Target, the Rpo4 subunit of DNA-directed RNA polymerase: MSGRKIDERPVSIPEVKDIMDNIKEQLEKIDAEEGMSHFQEITFSFVNKFVKMEARIAKKIIKFLMEKYTIEELYAINIVNINPQSVPEMRSILEKSFTGKAFSDQQLEIILEELEDIKTA

Starting design, a 70-residue minibinder: MSEEEIEEKKKEFREKSEEVIKEVREKTGNEELEELVRKIFKILETIAEYNPSLWDEIIAYADELLKYLQ

Co-folded model of the target and the binder:
């Protein structure tokens, strides 16, 4: 049958920016004069409103949350995309996470501090 | 914003998202671009669920893309 599947893995907003930059080069090779360049400009303009960190930092945070706290990849990505600043926000994001729903308020405060350390290191 | 208002905006966003994706498919035939756009819309929907003030902005983004593609 088809040799391709839709990639169902979630991505972070900073990773979207990297993907768009890569695909931009491919589209420019195919359709440089009429291509999707305006489409890409609209999308980049909008996505840049939400990009709070480099993709490298986002990947580091996702790995940190998954390895130290055993948070599922989906919720680690949601934390990066939403960029919570408070314990209530963190609780809302982790509400359905098997591991994350069990964290105390104090643990969530520590995680928020550790995330800020990674963002600023 | 009420839960009912949020659900109406979510429905509006989903309808416009599918229109954009249809136009991307019809105008470009590029499955990689179509997949990327679907991922972008899913991420934006997730963000708006946690920050409902953003529903109008992501709807406006979908509208802007649709106007360009049509």

The site is a mostly helical, largely hydrophobic surface. Helix 2 of the binder runs across target I6, V11, I13, V16, I19 and M20 and reaches N81, I82 and I93. Helix 3 lies against the target stretch carrying F39, I42, T43, F46 and F50. All structures and effects on binding here are computed, not measured. Each variant is built on and compared with the baseline, meaning the best design up to that point.

The first variant combines K39I and Y61F, and is predicted to bind better than the start. Binder position 39 trades a salt bridge and a backbone hydrogen bond with target D7 for packing against target I6. At 61, the ring stays against target I42, T43 and F46 but loses its hydrogen bond to T43. Nonpolar contact may be worth more here than those polar bonds, though neither substitution can be credited separately. Both enter the baseline.

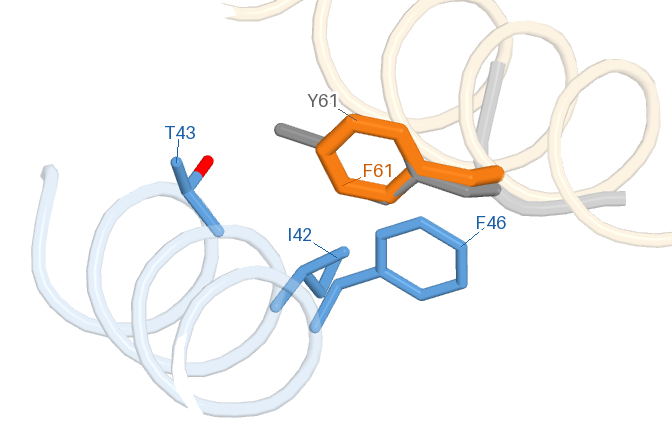
Y61F beside target I42, T43 and F46, with the old side chain in gray, the new one in orange and target residues in blue. The close-ups each come from a single predicted structure, whose polar contacts are dashed; the text counts only contacts that most of the models share.

E57P is computed to be highly unfavorable. Binder E57 rests on target F46 and forms a salt bridge with target K49, and with proline there is no reliable model of the complex. Proline removes the charge and also tends to disrupt a helix, so either effect could be responsible.

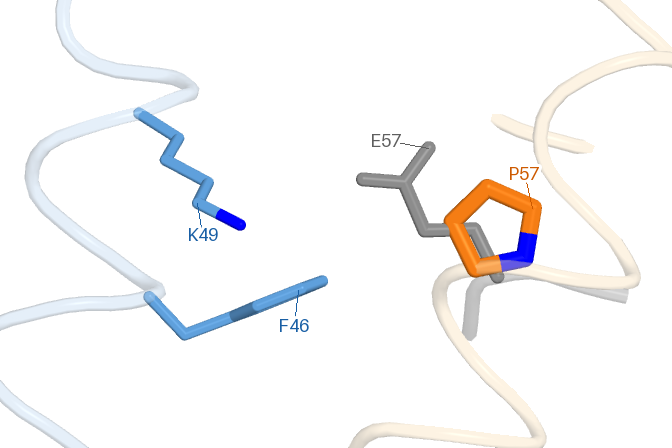
E57P with target F46 and K49.

Together, L36F and F61L are predicted to bind much worse. Binder L36 normally contacts target I19 and M20, while F61 covers target I42, T43 and F46. With one side chain enlarged and the other stripped of its ring, the binder cannot be placed with confidence, and this variant alone cannot separate the two effects.

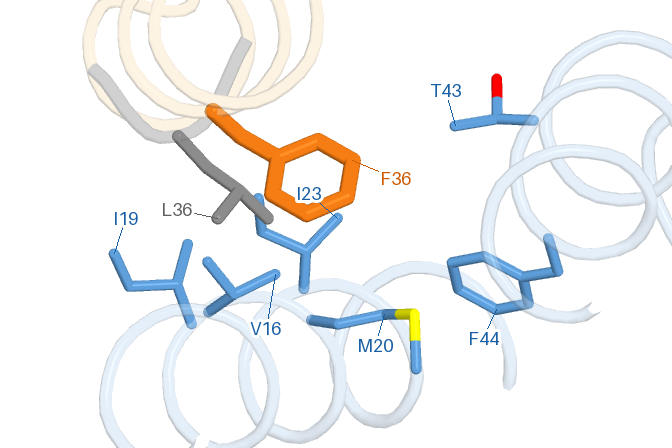
L36F in the double variant, among target V16, I19, M20 and I23.

L36F by itself is predicted to destabilize the complex. The ring keeps target I19 and M20 and also reaches V16 and I23, but farther along helix 2, binder I43 loses target N81. The extra bulk may shift the helix, so touching more of the target need not mean fitting it better.

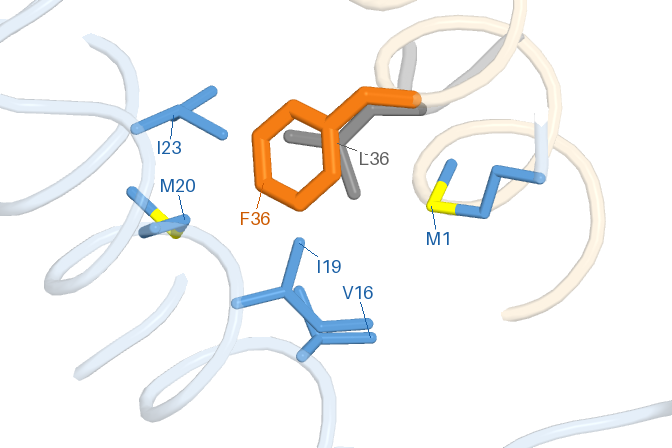
L36F alone, with target V16, I19, M20 and I23.

The other half of the pair, F61L, is also predicted to bind worse. No dependable pose emerges, but leucine probably cannot cover target I42, T43 and F46 as a flat aromatic ring does. Each substitution thus has its own cost, consistent with the larger loss when they are combined.

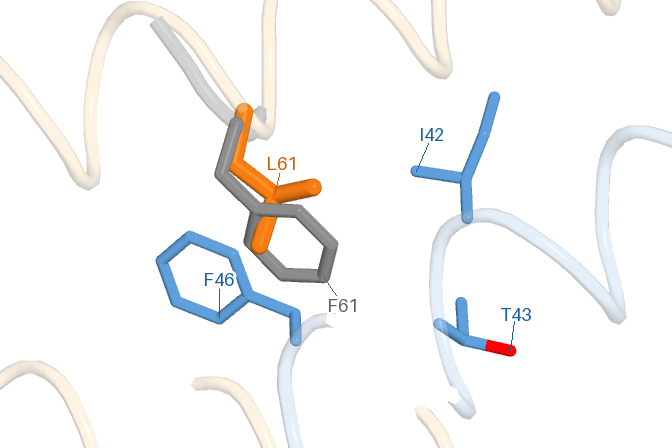
F61L next to target I42, T43 and F46.

Pairing I43L with I58F is computed to be unfavorable. Binder L43 keeps target I13 but lets go of N81. Binder F58 adds target F50 to its contact with F46, while binder L44 and I47 both lose F50. The new ring may displace existing packing, although the change at 43 could matter as much.

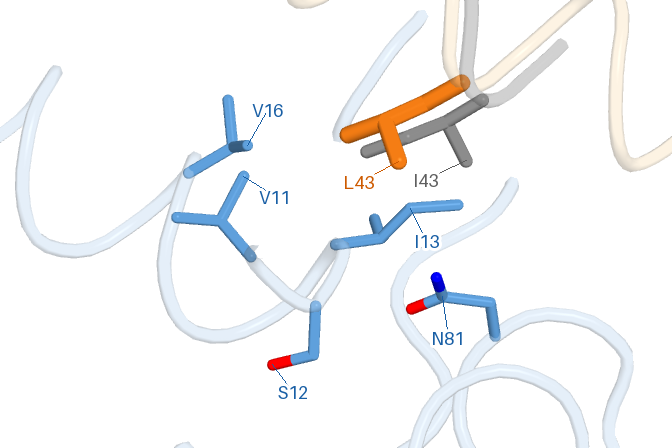
I43L with target V11, I13, V16 and N81.

With I43A, the binder is predicted to bind worse. Alanine still touches target I13 but falls short of N81, and new contacts from binder E35, L36 and I39 do not make up for it. Both replacements at 43 lose N81, which suggests that isoleucine has the shape to span these two parts of the target.

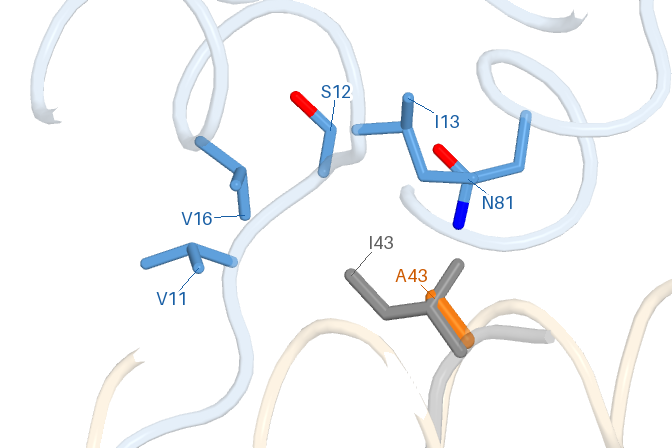
I43A with target V11, I13, V16 and N81.

T46S plus Y68M is predicted to destabilize the complex. Binder S46 gains a hydrogen bond to target N78, which threonine only grazes, and M68 keeps the tyrosine's target partners H38, F39 and I42. Elsewhere, binder L33 loses target L27. The local contacts do not explain the result.

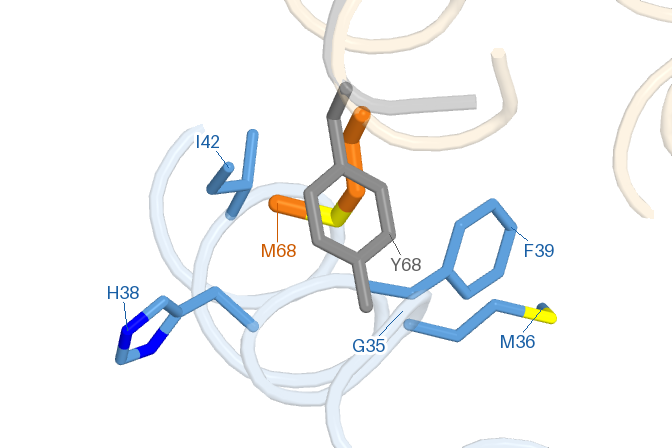
Y68M alongside target H38, F39 and I42.

I40M is predicted to bind far worse. Binder I40 sits in the middle of the interface between target V16 and V47, and the methionine variant has no trustworthy bound structure. Both residues are hydrophobic, so the likely issue is shape: a long, flexible chain replaces a compact, branched one.

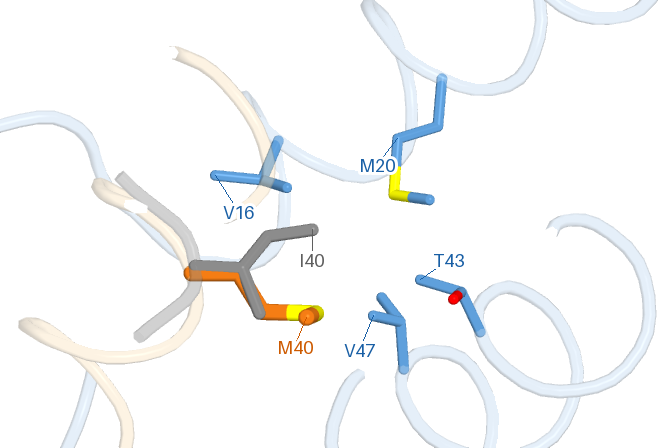
I40M amid target V16, M20, T43 and V47.

The combination of E57V and L65V is computed to be strongly unfavorable. It removes the charge that pairs with target K49 and shortens the side chain lying on target F39 and I42, leaving the binding mode uncertain. Valine is also a poorer helix former than either original residue, which may add to the cost.

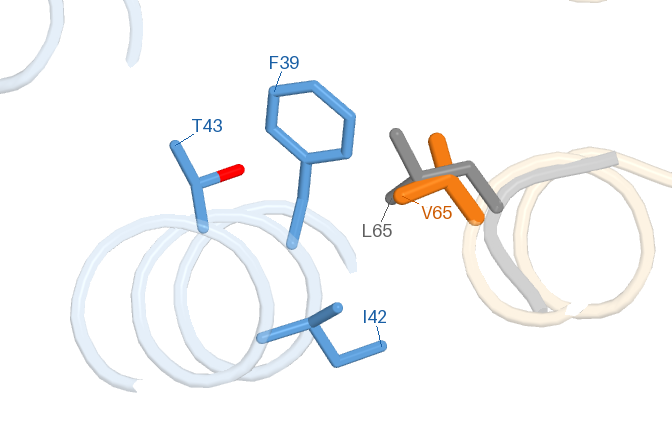
L65V facing target F39, I42 and T43.

L36E with I43A is predicted to destabilize the complex severely, and gives no convincing pose. I43A alone costs less, so the glutamate probably adds a penalty. That would make chemical sense, since a carboxylate placed against target I19 and M20 gives up water without gaining a polar partner.

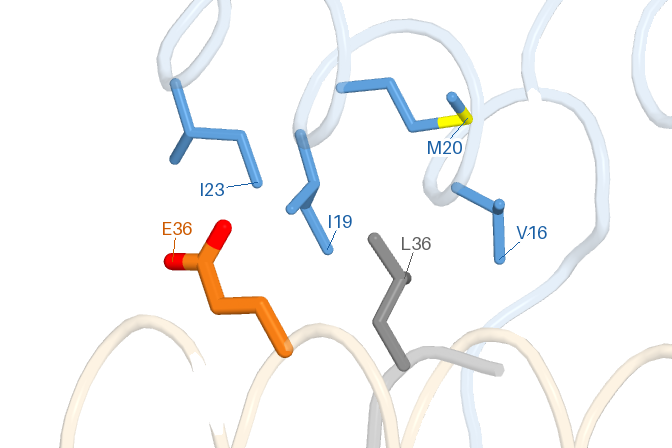
L36E near target V16, I19, M20 and I23.

A variant carrying V37W and I40Y is predicted to bind much worse. Binder V37 only brushes target F39, whereas I40 is seated between target V16 and V47. The variant cannot be positioned reliably. Given the result for I40M, crowding at 40 is a plausible cause, and the tryptophan's share is unknown.

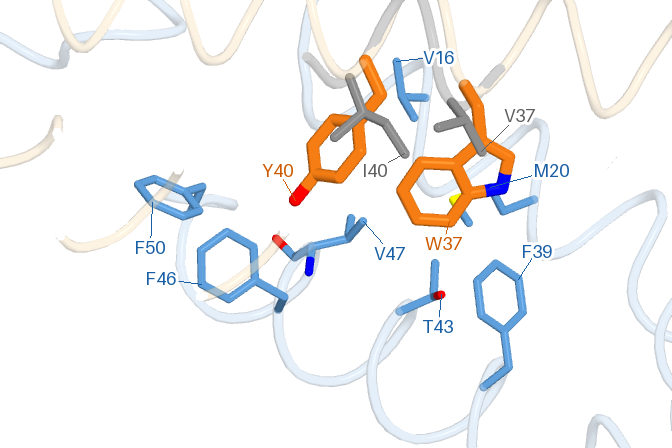
I40Y and V37W with target V16, M20, F39, T43 and V47.

E57A is computed to be very unfavorable, again without a well-defined complex. Alanine suits a helix, so backbone disruption cannot easily account for this one. All the replacements at binder 57 remove the glutamate that pairs with target K49 and leans on target F46, which points to those interactions as the common loss.

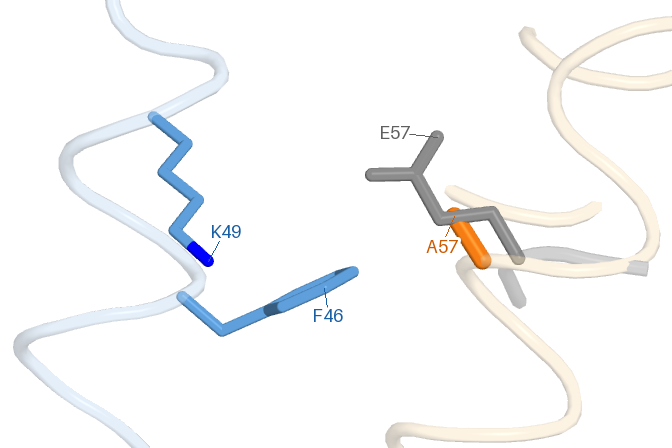
E57A beside target F46 and K49.

V37Y is predicted to stabilize the complex. Where valine hardly reaches target F39, tyrosine packs against both F39 and T43 and hydrogen bonds to T43. Filling that space apparently outweighs the contacts lost between binder L33 and target F39, and between binder L36 and target M20. Position 37 can therefore take an aromatic ring, and V37Y joins K39I and Y61F in the baseline.

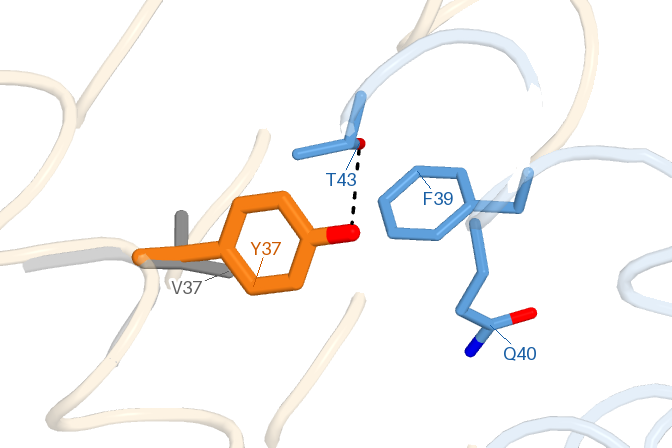
V37Y with target F39, Q40 and T43.

On this baseline, F61Q is predicted to bind worse. Glutamine retains target F46 but loses I42 and T43, and a new contact between binder I58 and target F50 does not compensate. As with leucine, the patch seems to miss the broad face of the ring.

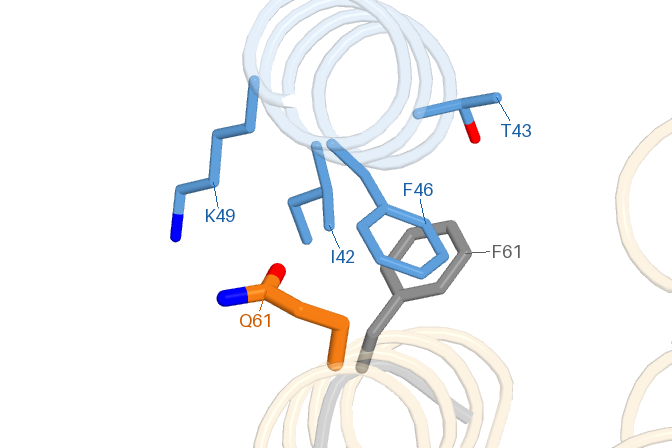
F61Q near target I42, T43, F46 and K49.

L36V is computed to be unfavorable. In this baseline binder L36 makes only glancing contact with target V16, I19 and M20, while valine does pack against M20, so the contacts offer no clear explanation. Valine's lower helix propensity is one possibility.

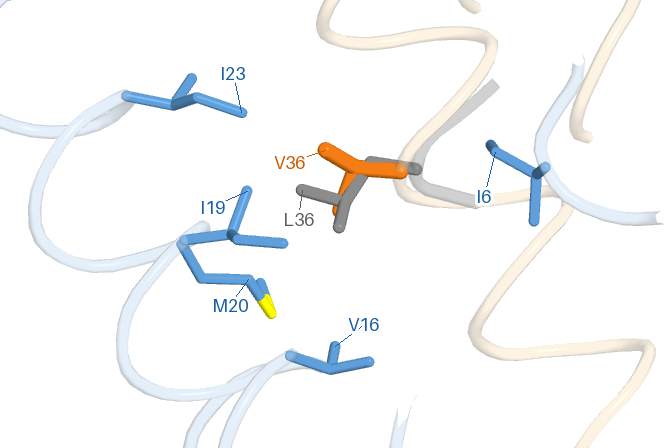
L36V among target I6, V16, I19, M20 and I23.

F61E is predicted to destabilize the complex greatly. The glutamate leaves target I42 and T43, lying instead against F46, K49 and F50 and forming a salt bridge with K49. Other contacts rearrange too: some appear, but binder I47, I58 and E64 lose target F50, F46 and I42, respectively. The salt bridge seems a poor exchange for the aromatic packing and the original fit.

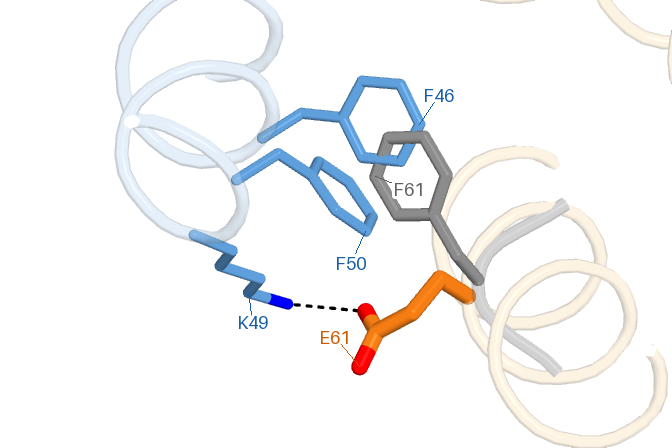
F61E with target F46, K49 and F50, with the old binder superimposed on the new pose.

L33Y is predicted to bind much better. Leucine contacts target L27, and tyrosine keeps that contact while extending to target I30 and D31 and hydrogen bonding to D31. Binder L36 also regains target M20. Tyrosine probably suits this spot because its ring can cover the nonpolar side chains while its hydroxyl reaches a polar partner beyond them. L33Y is added to the baseline.

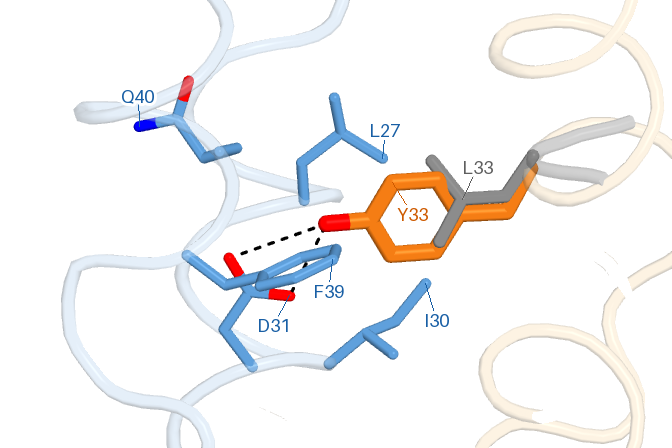
L33Y alongside target L27, I30 and D31.

The isomer swap I47L is computed to be unfavorable. Leucine keeps target F50 and N81 and adds I82, and binder Y50 gains a hydrogen bond to the backbone of target I93. These apparent gains leave the outcome unexplained, and the baseline keeps isoleucine.

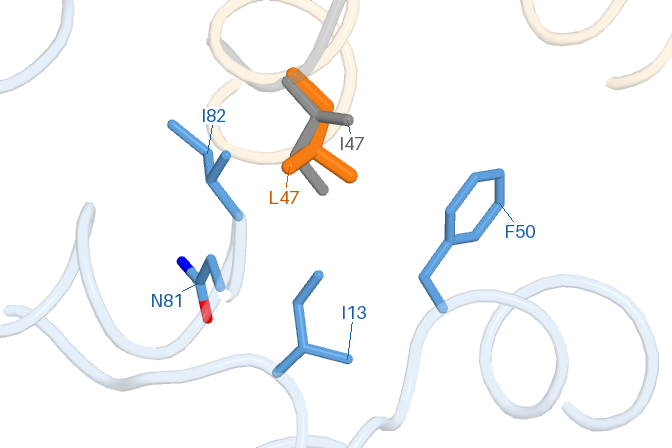
I47L with target I13, F50, N81 and I82.

The best design overall carries L33Y, V37Y, K39I and Y61F. It is predicted to bind much better than the start, and its interface is modelled with confidence.

Final sequence: MSEEEIEEKKKEFREKSEEVIKEVREKTGNEEYEELYRIIFKILETIAEYNPSLWDEIIAFADELLKYLQ

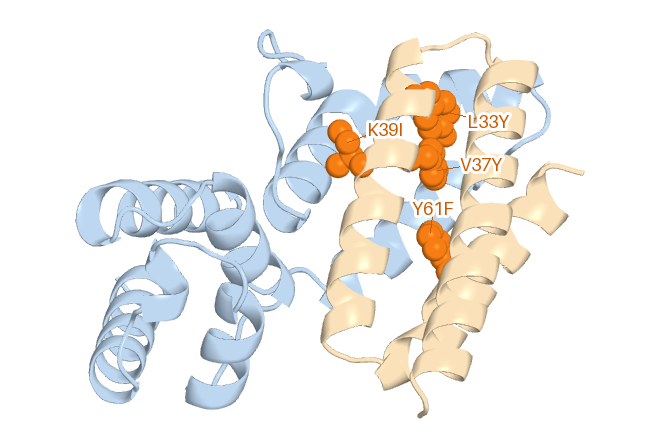
The final complex, with the target in pale blue, the binder in pale orange and the side chains changed by L33Y, V37Y, K39I and Y61F as orange spheres.

For this target, the predictions favor a closely fitted aliphatic strip along binder helix 2. That means L36 at target M20, I40 between target V16 and V47, I43 across target I13 and N81, and I47 against target F50 and N81. Shape appears to matter as much as hydrophobicity, especially at 40. Binder I39, on target I6 and V11, extends the strip, though its benefit is seen only together with Y61F.

The clearest predicted gains come from tyrosines at binder 33 and 37, each adding both packing and a hydrogen bond, to target D31 and T43 respectively. On helix 3, the predictions favor phenylalanine at 61 over target I42, T43 and F46, and glutamate at 57 opposite target K49. Binder L44, Y50, L65 and Y68 add further packing, but their individual contributions are untested.

The predictions argue against enlarging, shrinking or rebranching binder 36, 40, 43 and 47, putting a charge at 36 or 61, giving up the ring at 61, and replacing E57. An extra contact or polar bond is not enough by itself, since several variants gain one and are still predicted to bind worse.